# Side-chain swaps in a nanobody against a cell division inhibitor

Target, a cell division inhibitor from Thalassotalea: MNNLTTVSTTAKRPIHWLNVKSIQEVSQASLQYVDICKRHALDKKWVLLVNPEGEAIAALNDLPHLDKSKILKVNTTKTPVSFDNIKSALCKGNCSAVVLCNPCLKQQEIAELQKYARLGKTECVVLTNNKTIH

Starting nanobody, numbered sequentially along the chain: QVQLVESGGGLVQAGGSLRLSCAASRSKVRPNIMGWYRQAPGKQRELVADIFRNGKIVYADSVKGRFTIARDNAKNTAYLQMNSLKPEDTAVYYCNAVGGDNVLRILWGQGTQVTVSS

The predicted pose of the binder on its target:
Amino acid sequence: MNNLTTVSTTAKRPIHWLNVKSIQEVSQASLQYVDICKRHALDKKWVLLVNPEGEAIAALNDLPHLDKSKILKVNTTKTPVSFDNIKSALCKGNCSAVVLCNPCLKQQEIAELQKYARLGKTECVVLTNNKTIH
Amino acid sequence: QVQLVESGGGLVQAGGSLRLSCAASRSKVRPNIMGWYRQAPGKQRELVADIFRNGKIVYADSVKGRFTIARDNAKNTAYLQMNSLKPEDTAVYYCNAVGGDNVLRILWGQGTQVTVSS
């Protein structure tokens, strides 16, 4: 009998509502979009992508089984997404996940996103080029 | 260099069981997602099940309660236990692996035939 194991994180570990990931290359971002969208495939709620890079998001087209109708993309090149708008998206319960690409937020604001993500039961992922210490 | 090696397909009577295996040969890197897809003649390839590194599992509605996916992260191997098989489960089953080493990489197995006779 093989030692057949399912990695069980649901019995022992709390859900991490905020994930901050440093992304330097298109392929790294593509992996995150694919992973997030597949992880939430069972939910009937939106997966919201804020300012996703076009080249990176194109990788979703290579997945013939992903329901793309629930993926909402927002480009805000004219008006940056405010912290208040992000809080609202996380708290309202309309999204199962919100992905923020290079958001114009202070580190304190990013740290606070976990609270709002937990309140709305909405996974928040922040993709940033680098974390710079000051 | 990393290849997916599938095994366990075959012919089985309706109501029977099969267990598929898929190993990622010579890989030091664990994929983020391992899964199984199937394609029946004249139909599009469809998801059967995905298992994520963190233990989350996604099943197609048509197989829920009958199929169980598992992975052995130490061996980079995914297993699909298929119970209560029906003729409509007849298809080529493909192993799939996504990610690893913090980059997108999509790997497919060569496929293994599963045939369920009435």
């Amino acid at each position: 009998m093989n030692n057949l194991t399912t990695v069980s994180t649901t019995a022992k570990r709390p859900i991490h509502w905020l994930n901050v990931k440093s992304i330097q290359e298109v392929s790294q971002a593509s992996l995150q979009y694919v992973d997030i969208c597949k992880r939430h495939a069972l939910d009937k709620k939106w997966v919201l992508l804020v300012n996703p890079e076009g080249e990176a998001i194109a990788a979703l087209n290579d997945l013939p089984h992903l329901d793309k109708s629930k993926i909402l993309k927002v480009n805000t090149t004219k008006t940056p997404v405010s912290f208040d708008n992000i809080k609202s998206a996380l708290c309202k319960g309309n999204c199962s996940a919100v992905v923020l690409c290079n958001p114009c937020l202070k580190q304190q604001e990013i740290a606070e996103l976990q609270k709002y993500a937990r309140l709305g039961k909405t996974e928040c992922v922040v993709l940033t080029n680098n974390k710079t210490i000051h | 260099q990393v290849q997916l090696v599938e095994s366990g397909g075959g012919l089985v009577q309706a109501g029977g069981s099969l267990r598929l295996s898929c190993a990622a040969s010579r890989s030091k890197v664990r994929p983020n997602i391992m899964g199984w897809y199937r394609q029946a003649p004249g139909k599009q390839r469809e998801l059967v099940a995905d298992i994520f590194r963190n233990g989350k599992i996604v099943y197609a509605d048509s197989v829920k309660g009958r199929f169980t996916i598992a992975r052995d992260n130490a061996k980079n191997t995914a297993y699909l236990q298929m119970n209560s098989l029906k003729p409509e489960d007849t298809a080529v089953y493909y192993c799939n692996a996504v990610g690893g080493d913090n980059v997108l990489r999509i790997l497919w197995g060569q496929g293994t035939q599963v045939t369920v006779s009435s």

All structures and effects on binding are a model's predictions, presumably reasonable guesses, and none has been measured.

1. How does the nanobody fare with N54→A + L104→I, in CDR2 and CDR3?

Prediction: The pair is expected to reduce affinity sharply, and the mutant cannot be placed reliably. Originally, N54 grazes target R39, while L104 hydrogen-bonds through its backbone to target S27 and rests against helix residues S30, L31 and V34. Isoleucine's earlier branching may fit poorly there, but either swap could be responsible. The starting sequence remains the working design.

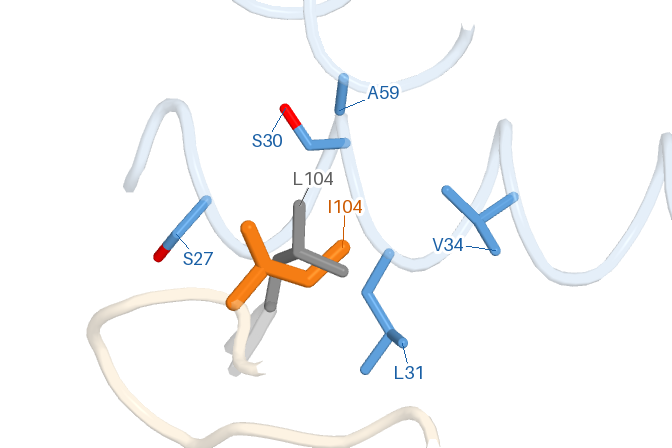
L104→I beside target S27, S30, L31 and V34, with the old side chain gray, the new one orange and target residues blue. Only one of the repeated predictions is pictured each time, with dashes for its possible hydrogen bonds; only those that persist from model to model count as bonds in the text.

2. What does N102→A do in CDR3?

Prediction: Binding is predicted to fall steeply, so the swap is dropped. N102 lies against target Q28, whereas the alanine mutant has no dependable pose. That modest contact hardly explains so large an effect.

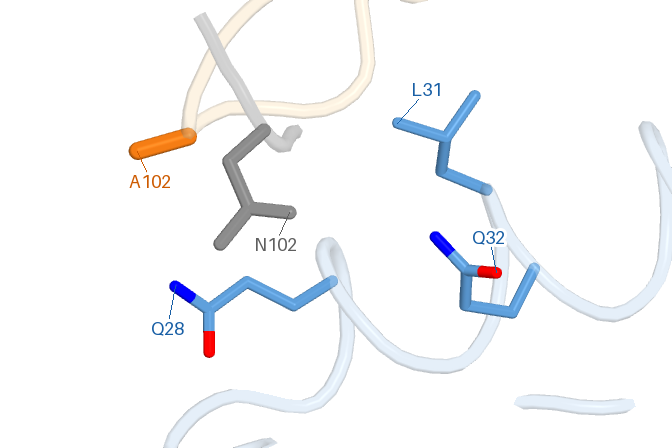
N102→A, laid onto the earlier pose, near target Q28, L31 and Q32.

3. What follows from I33→N in CDR1?

Prediction: It is predicted to be very harmful and is discarded. Asparagine keeps isoleucine's contact with target K38 and adds a hydrogen bond. Binder N96 also bonds to that lysine and L47 reaches target L42, but L104 loses its backbone pairing with target S27. A nonpolar neighbor may suit the lysine's hydrocarbon stem better than another polar partner.

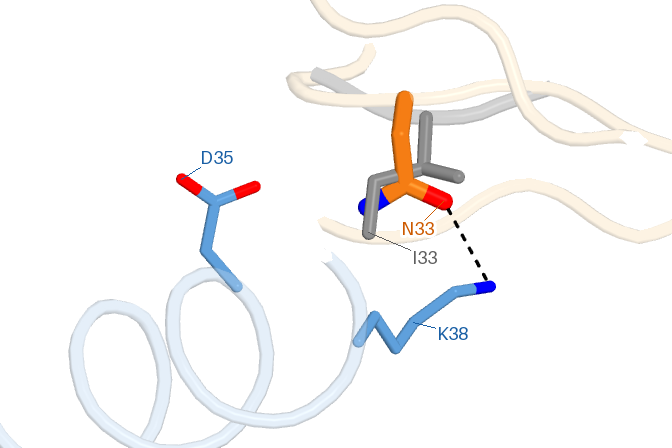
I33→N next to target D35 and K38.

4. Does G100→L in CDR3 matter?

Prediction: Predicted binding is improved, and this mutant becomes the working design. Neither residue touches the target consistently, so contacts do not explain the gain. Replacing flexible glycine may steady the loop.

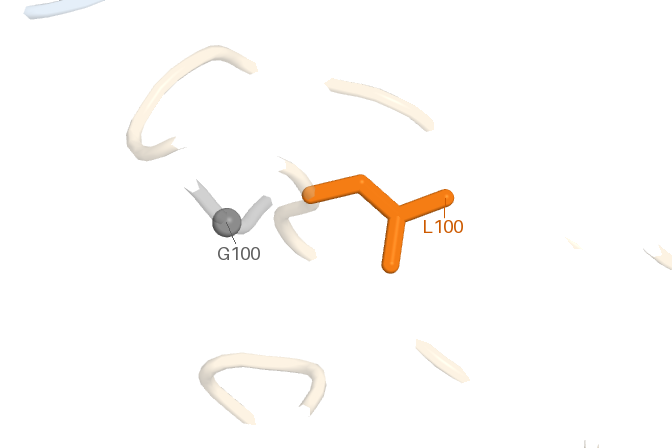
G100→L, with no target residue close enough to draw.

5. What about N102→K in CDR3?

Prediction: Affinity is expected to stay about the same, and N102 stays. Asparagine now only skims target Q28 and L31; lysine does likewise and also brushes S27. Its charge apparently finds little use here.

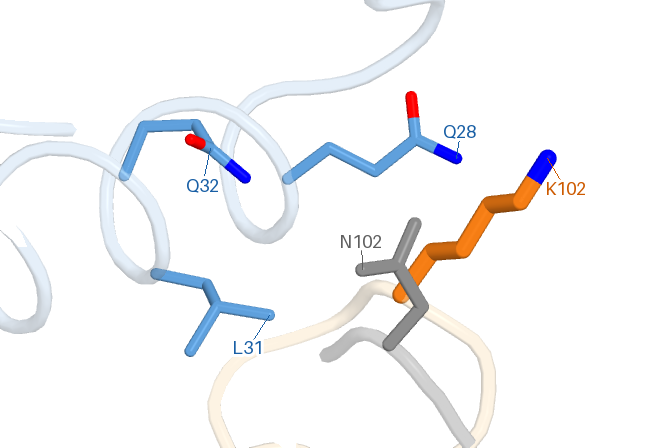
N102→K near target Q28, L31 and Q32.

6. How does L104→S in CDR3 turn out?

Prediction: The swap is expected to reduce affinity greatly and is rejected. Leucine covers target S30, L31 and V34, with its backbone bonded to S27; serine yields no reliable pose. Since serine retains the same backbone groups, the missing hydrophobic bulk is the likely cause.

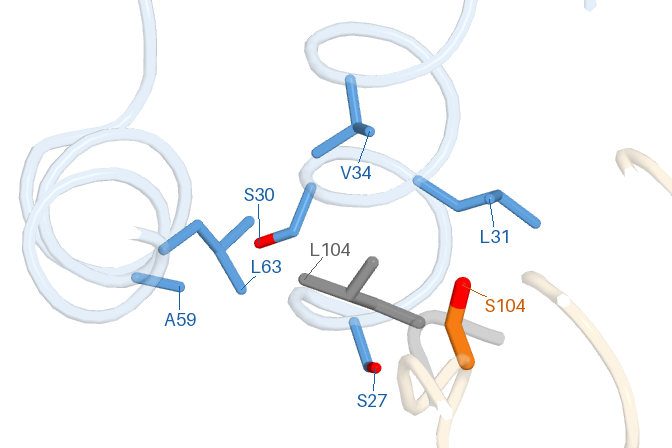
L104→S, laid onto the earlier pose, with target S27, S30, L31 and V34.

7. What happens with V58→L + L104→N, in CDR2 and CDR3?

Prediction: Predicted binding is much reduced, and neither swap is kept. V58 normally meets target L42, and L104 the helix around target L31, but this mutant's placement is uncertain. Polar asparagine plausibly fails on that greasy patch as serine does, though the larger residue at 58 may contribute.

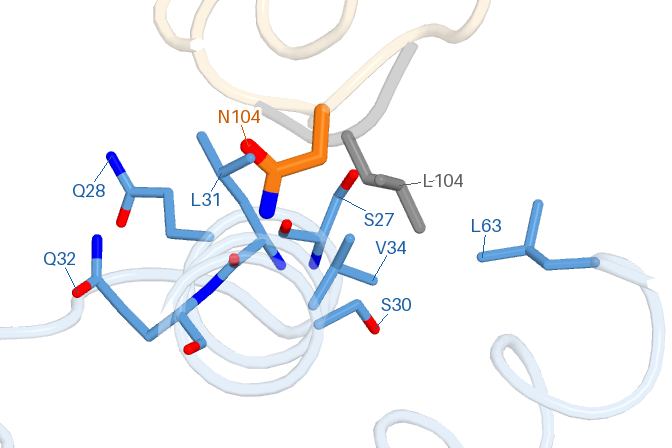
L104→N, laid onto the earlier pose, facing target S27, S30, L31 and V34.

8. What is the effect of N32→I in CDR1?

Prediction: This swap is predicted to be strongly harmful, so N32 remains. Isoleucine presses on target L31, which asparagine only brushes, and the nanobody shifts. Binder L47, N96 and V98 gain contacts with target L42, K38 and V34 respectively, while V103 and the L104 backbone lose their hold on target S27. The closer hydrophobic contact may come at the expense of the overall fit.

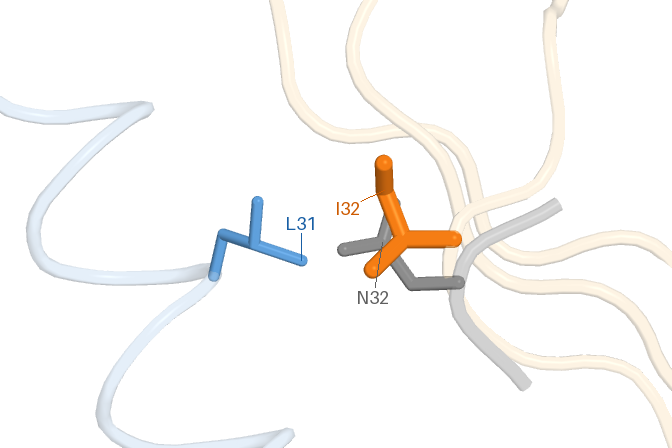
N32→I beside target L31.

9. How do G99→I + N102→R act together in CDR3?

Prediction: They are expected to enhance affinity, and both enter the working design. Position 99 loses its faint contact with target L31, and 102 trades light contact with target Q28 and L31 for a brush with S27. The pose shifts: binder L47 meets target L42, N96 hydrogen-bonds to target K38, and N54 forms a backbone hydrogen bond with target R13. V103 and L104 give up their grip on target S27.

The benefit may be indirect, through a reshaped loop, and neither swap can be credited alone. Mutant 8 shows several of the same changes, so those cannot be the whole explanation.

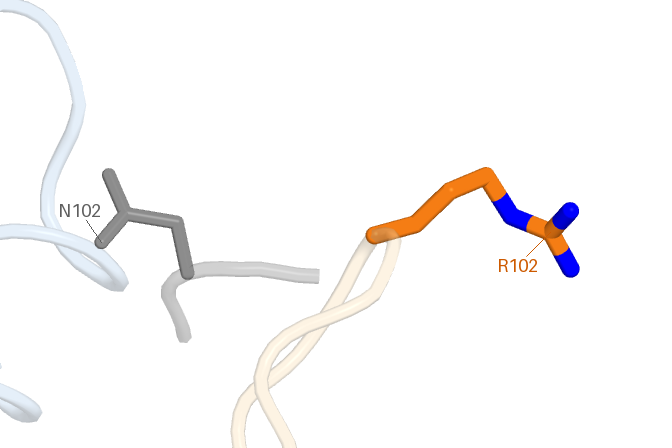
N102→R, with the old binder laid onto the new pose and no target residue close enough to draw.

10. What does K56→W do in CDR2?

Prediction: Predicted binding is essentially unchanged, and K56 is retained. Lysine lies along target R39; tryptophan touches both R39 and R13. Aromatic rings can stack with arginines, but the added contact brings no evident benefit.

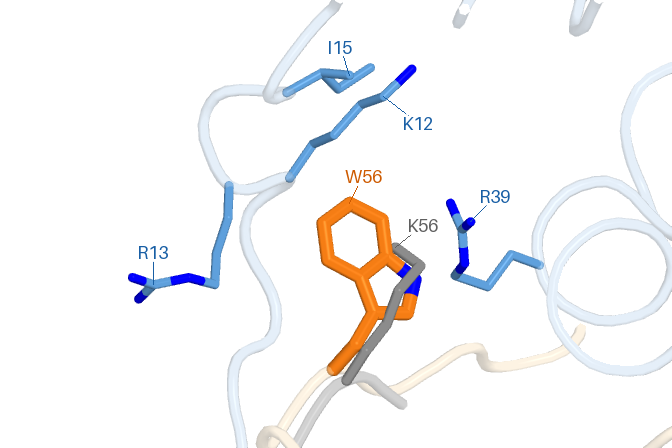
K56→W among target K12, R13, I15 and R39.

11. What comes of R102→T in CDR3?

Prediction: It is predicted to be harmless but no better, so R102 stays. Both residues merely graze target S27, and binder N54 loses its bond to target R13. Neither that bond nor arginine's charge seems essential.

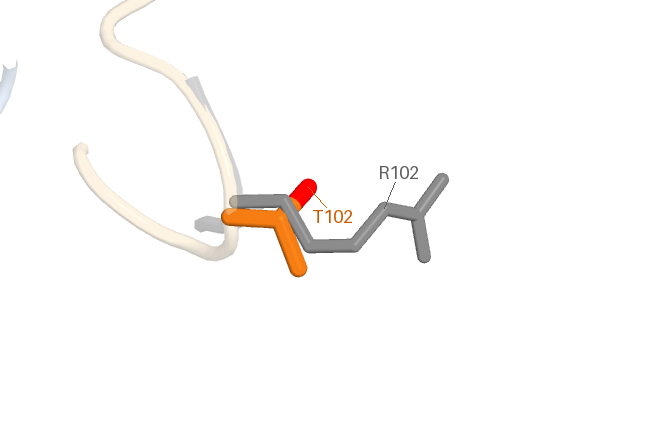
R102→T, with no target residue within drawing range.

12. How does K28→T in CDR1 compare?

Prediction: No real change in affinity is expected, and the swap is left out. Neither side chain makes lasting contact with the target, which probably explains the indifference.

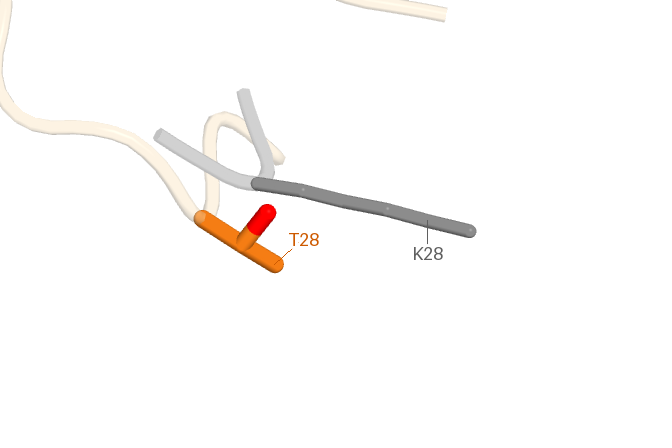
K28→T, with no target residue near enough to show.

13. What is the result of V58→D in CDR2?

Prediction: Predicted binding is severely reduced, so valine stays. It nestles against target R39 and L42, whereas aspartate leaves L42 and only skims K38 and R39. Despite the positive charges nearby, no salt bridge forms, so a hydrophobic contact seems to be lost without compensation.

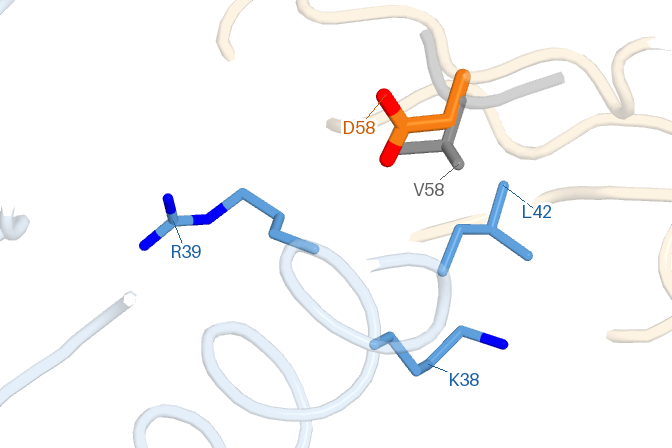
V58→D near target K38, R39 and L42.

14. Does V103→I in CDR3 make a difference?

Prediction: The swap is predicted to be neutral and is not adopted. Either residue makes only glancing contact with target S27, leaving the extra carbon little to do.

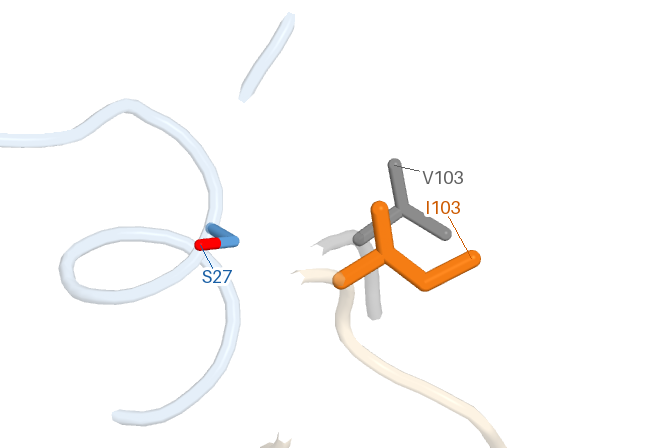
V103→I beside target S27.

15. What about L100→Y + L104→Y in CDR3?

Prediction: Together they are expected to reduce affinity drastically, and both leucines stay. In the working design, L100 now lies against target S27, Q28 and L31, and L104 against target S30 and L31. The mutant has no trustworthy pose. Tyrosine may be too bulky for this helix face, at one position or both.

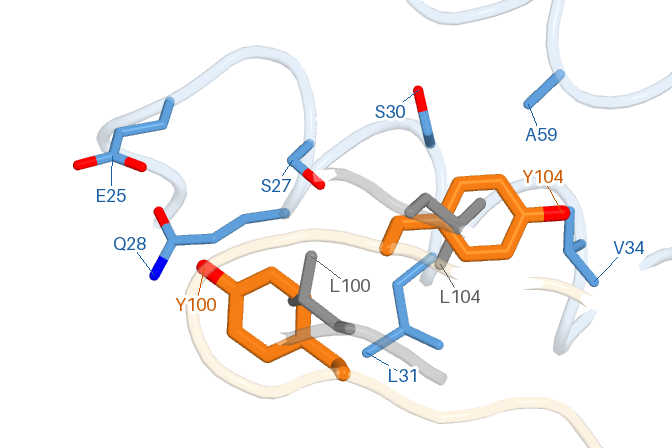
L100→Y + L104→Y with target S27, Q28, S30, L31 and V34.

16. What does N54→D do in CDR2?

Prediction: The swap is predicted to be helpful and joins the working design. The backbone hydrogen bond with target R13 gives way to a salt bridge with target R39. Aspartate is nearly the shape of asparagine, so well-placed negative charge is the likely source of the gain.

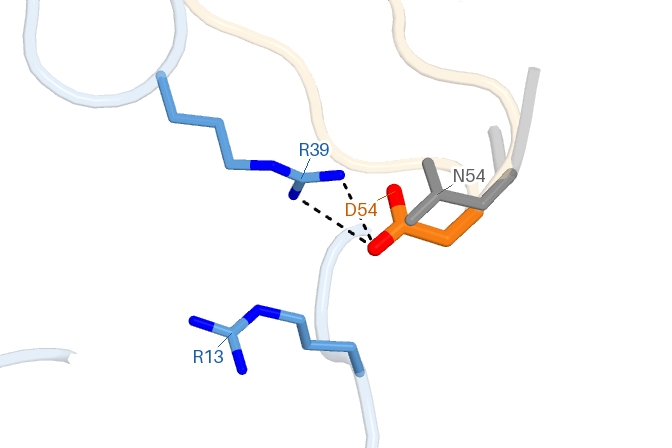
N54→D with target R13 and R39.

17. How does the nanobody respond to K56→D + I57→L in CDR2?

Prediction: Predicted binding is about unchanged, and neither swap is carried forward. D56 forms a salt bridge with target R39, which lysine only brushes, and L57 reaches target T10, where isoleucine has no steady partner. Since binder D54 already pairs with that arginine, another acid may add little, although the two swaps could also offset each other.

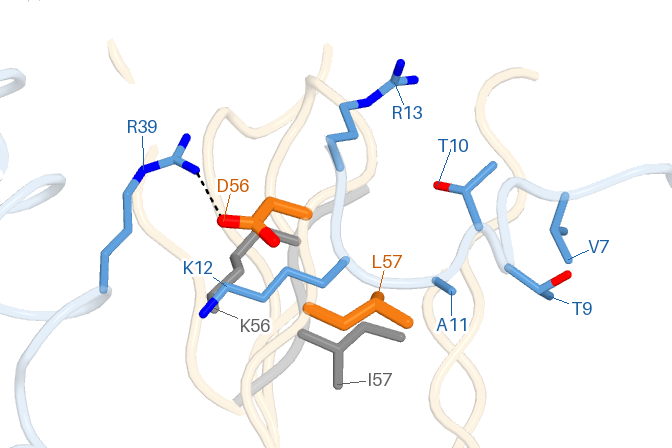
K56→D + I57→L near target T10, R13 and R39.

The best design overall is mutant 16, carrying N54→D + G99→I + G100→L + N102→R. Its interface is modelled with confidence, and its predicted binding is far better than that of the start.

Final nanobody: QVQLVESGGGLVQAGGSLRLSCAASRSKVRPNIMGWYRQAPGKQRELVADIFRDGKIVYADSVKGRFTIARDNAKNTAYLQMNSLKPEDTAVYYCNAVILDRVLRILWGQGTQVTVSS

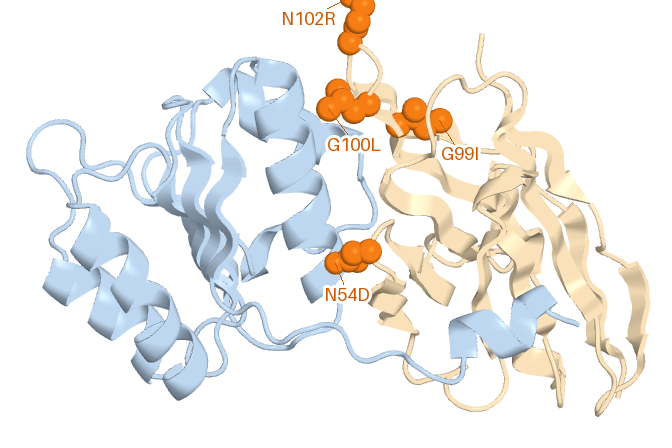
The final complex, with the target pale blue, the binder pale orange and side chains that differ from the start as orange spheres.

What does this target want from a binder? Around target K38, the predictions favor a mixed setting: binder D50 supplies a salt bridge, Y37 and N96 supply hydrogen bonds, and I33, F52 and V98 offer nonpolar surfaces. They favor an acid at binder position 54 for target R39, and hydrophobic V58 and L47 against target L42.

On the helix stretch from target S27 to V34, the preference is for aliphatic side chains, with leucines at binder positions 100 and 104 and valine at 98, alongside N32. Binder Y37 and I106 extend the interface to target loop residues H65 and L63 respectively.

The predictions argue against asparagine at binder position 33, aspartate at 58 and isoleucine at 32. Every mutant that replaces L104 fares badly, though only serine is tested alone. Positions 28, 56 and 103 tolerate the swaps tried, as does 102, apart from alanine in the starting design. An added contact or hydrogen bond does not by itself ensure better predicted binding.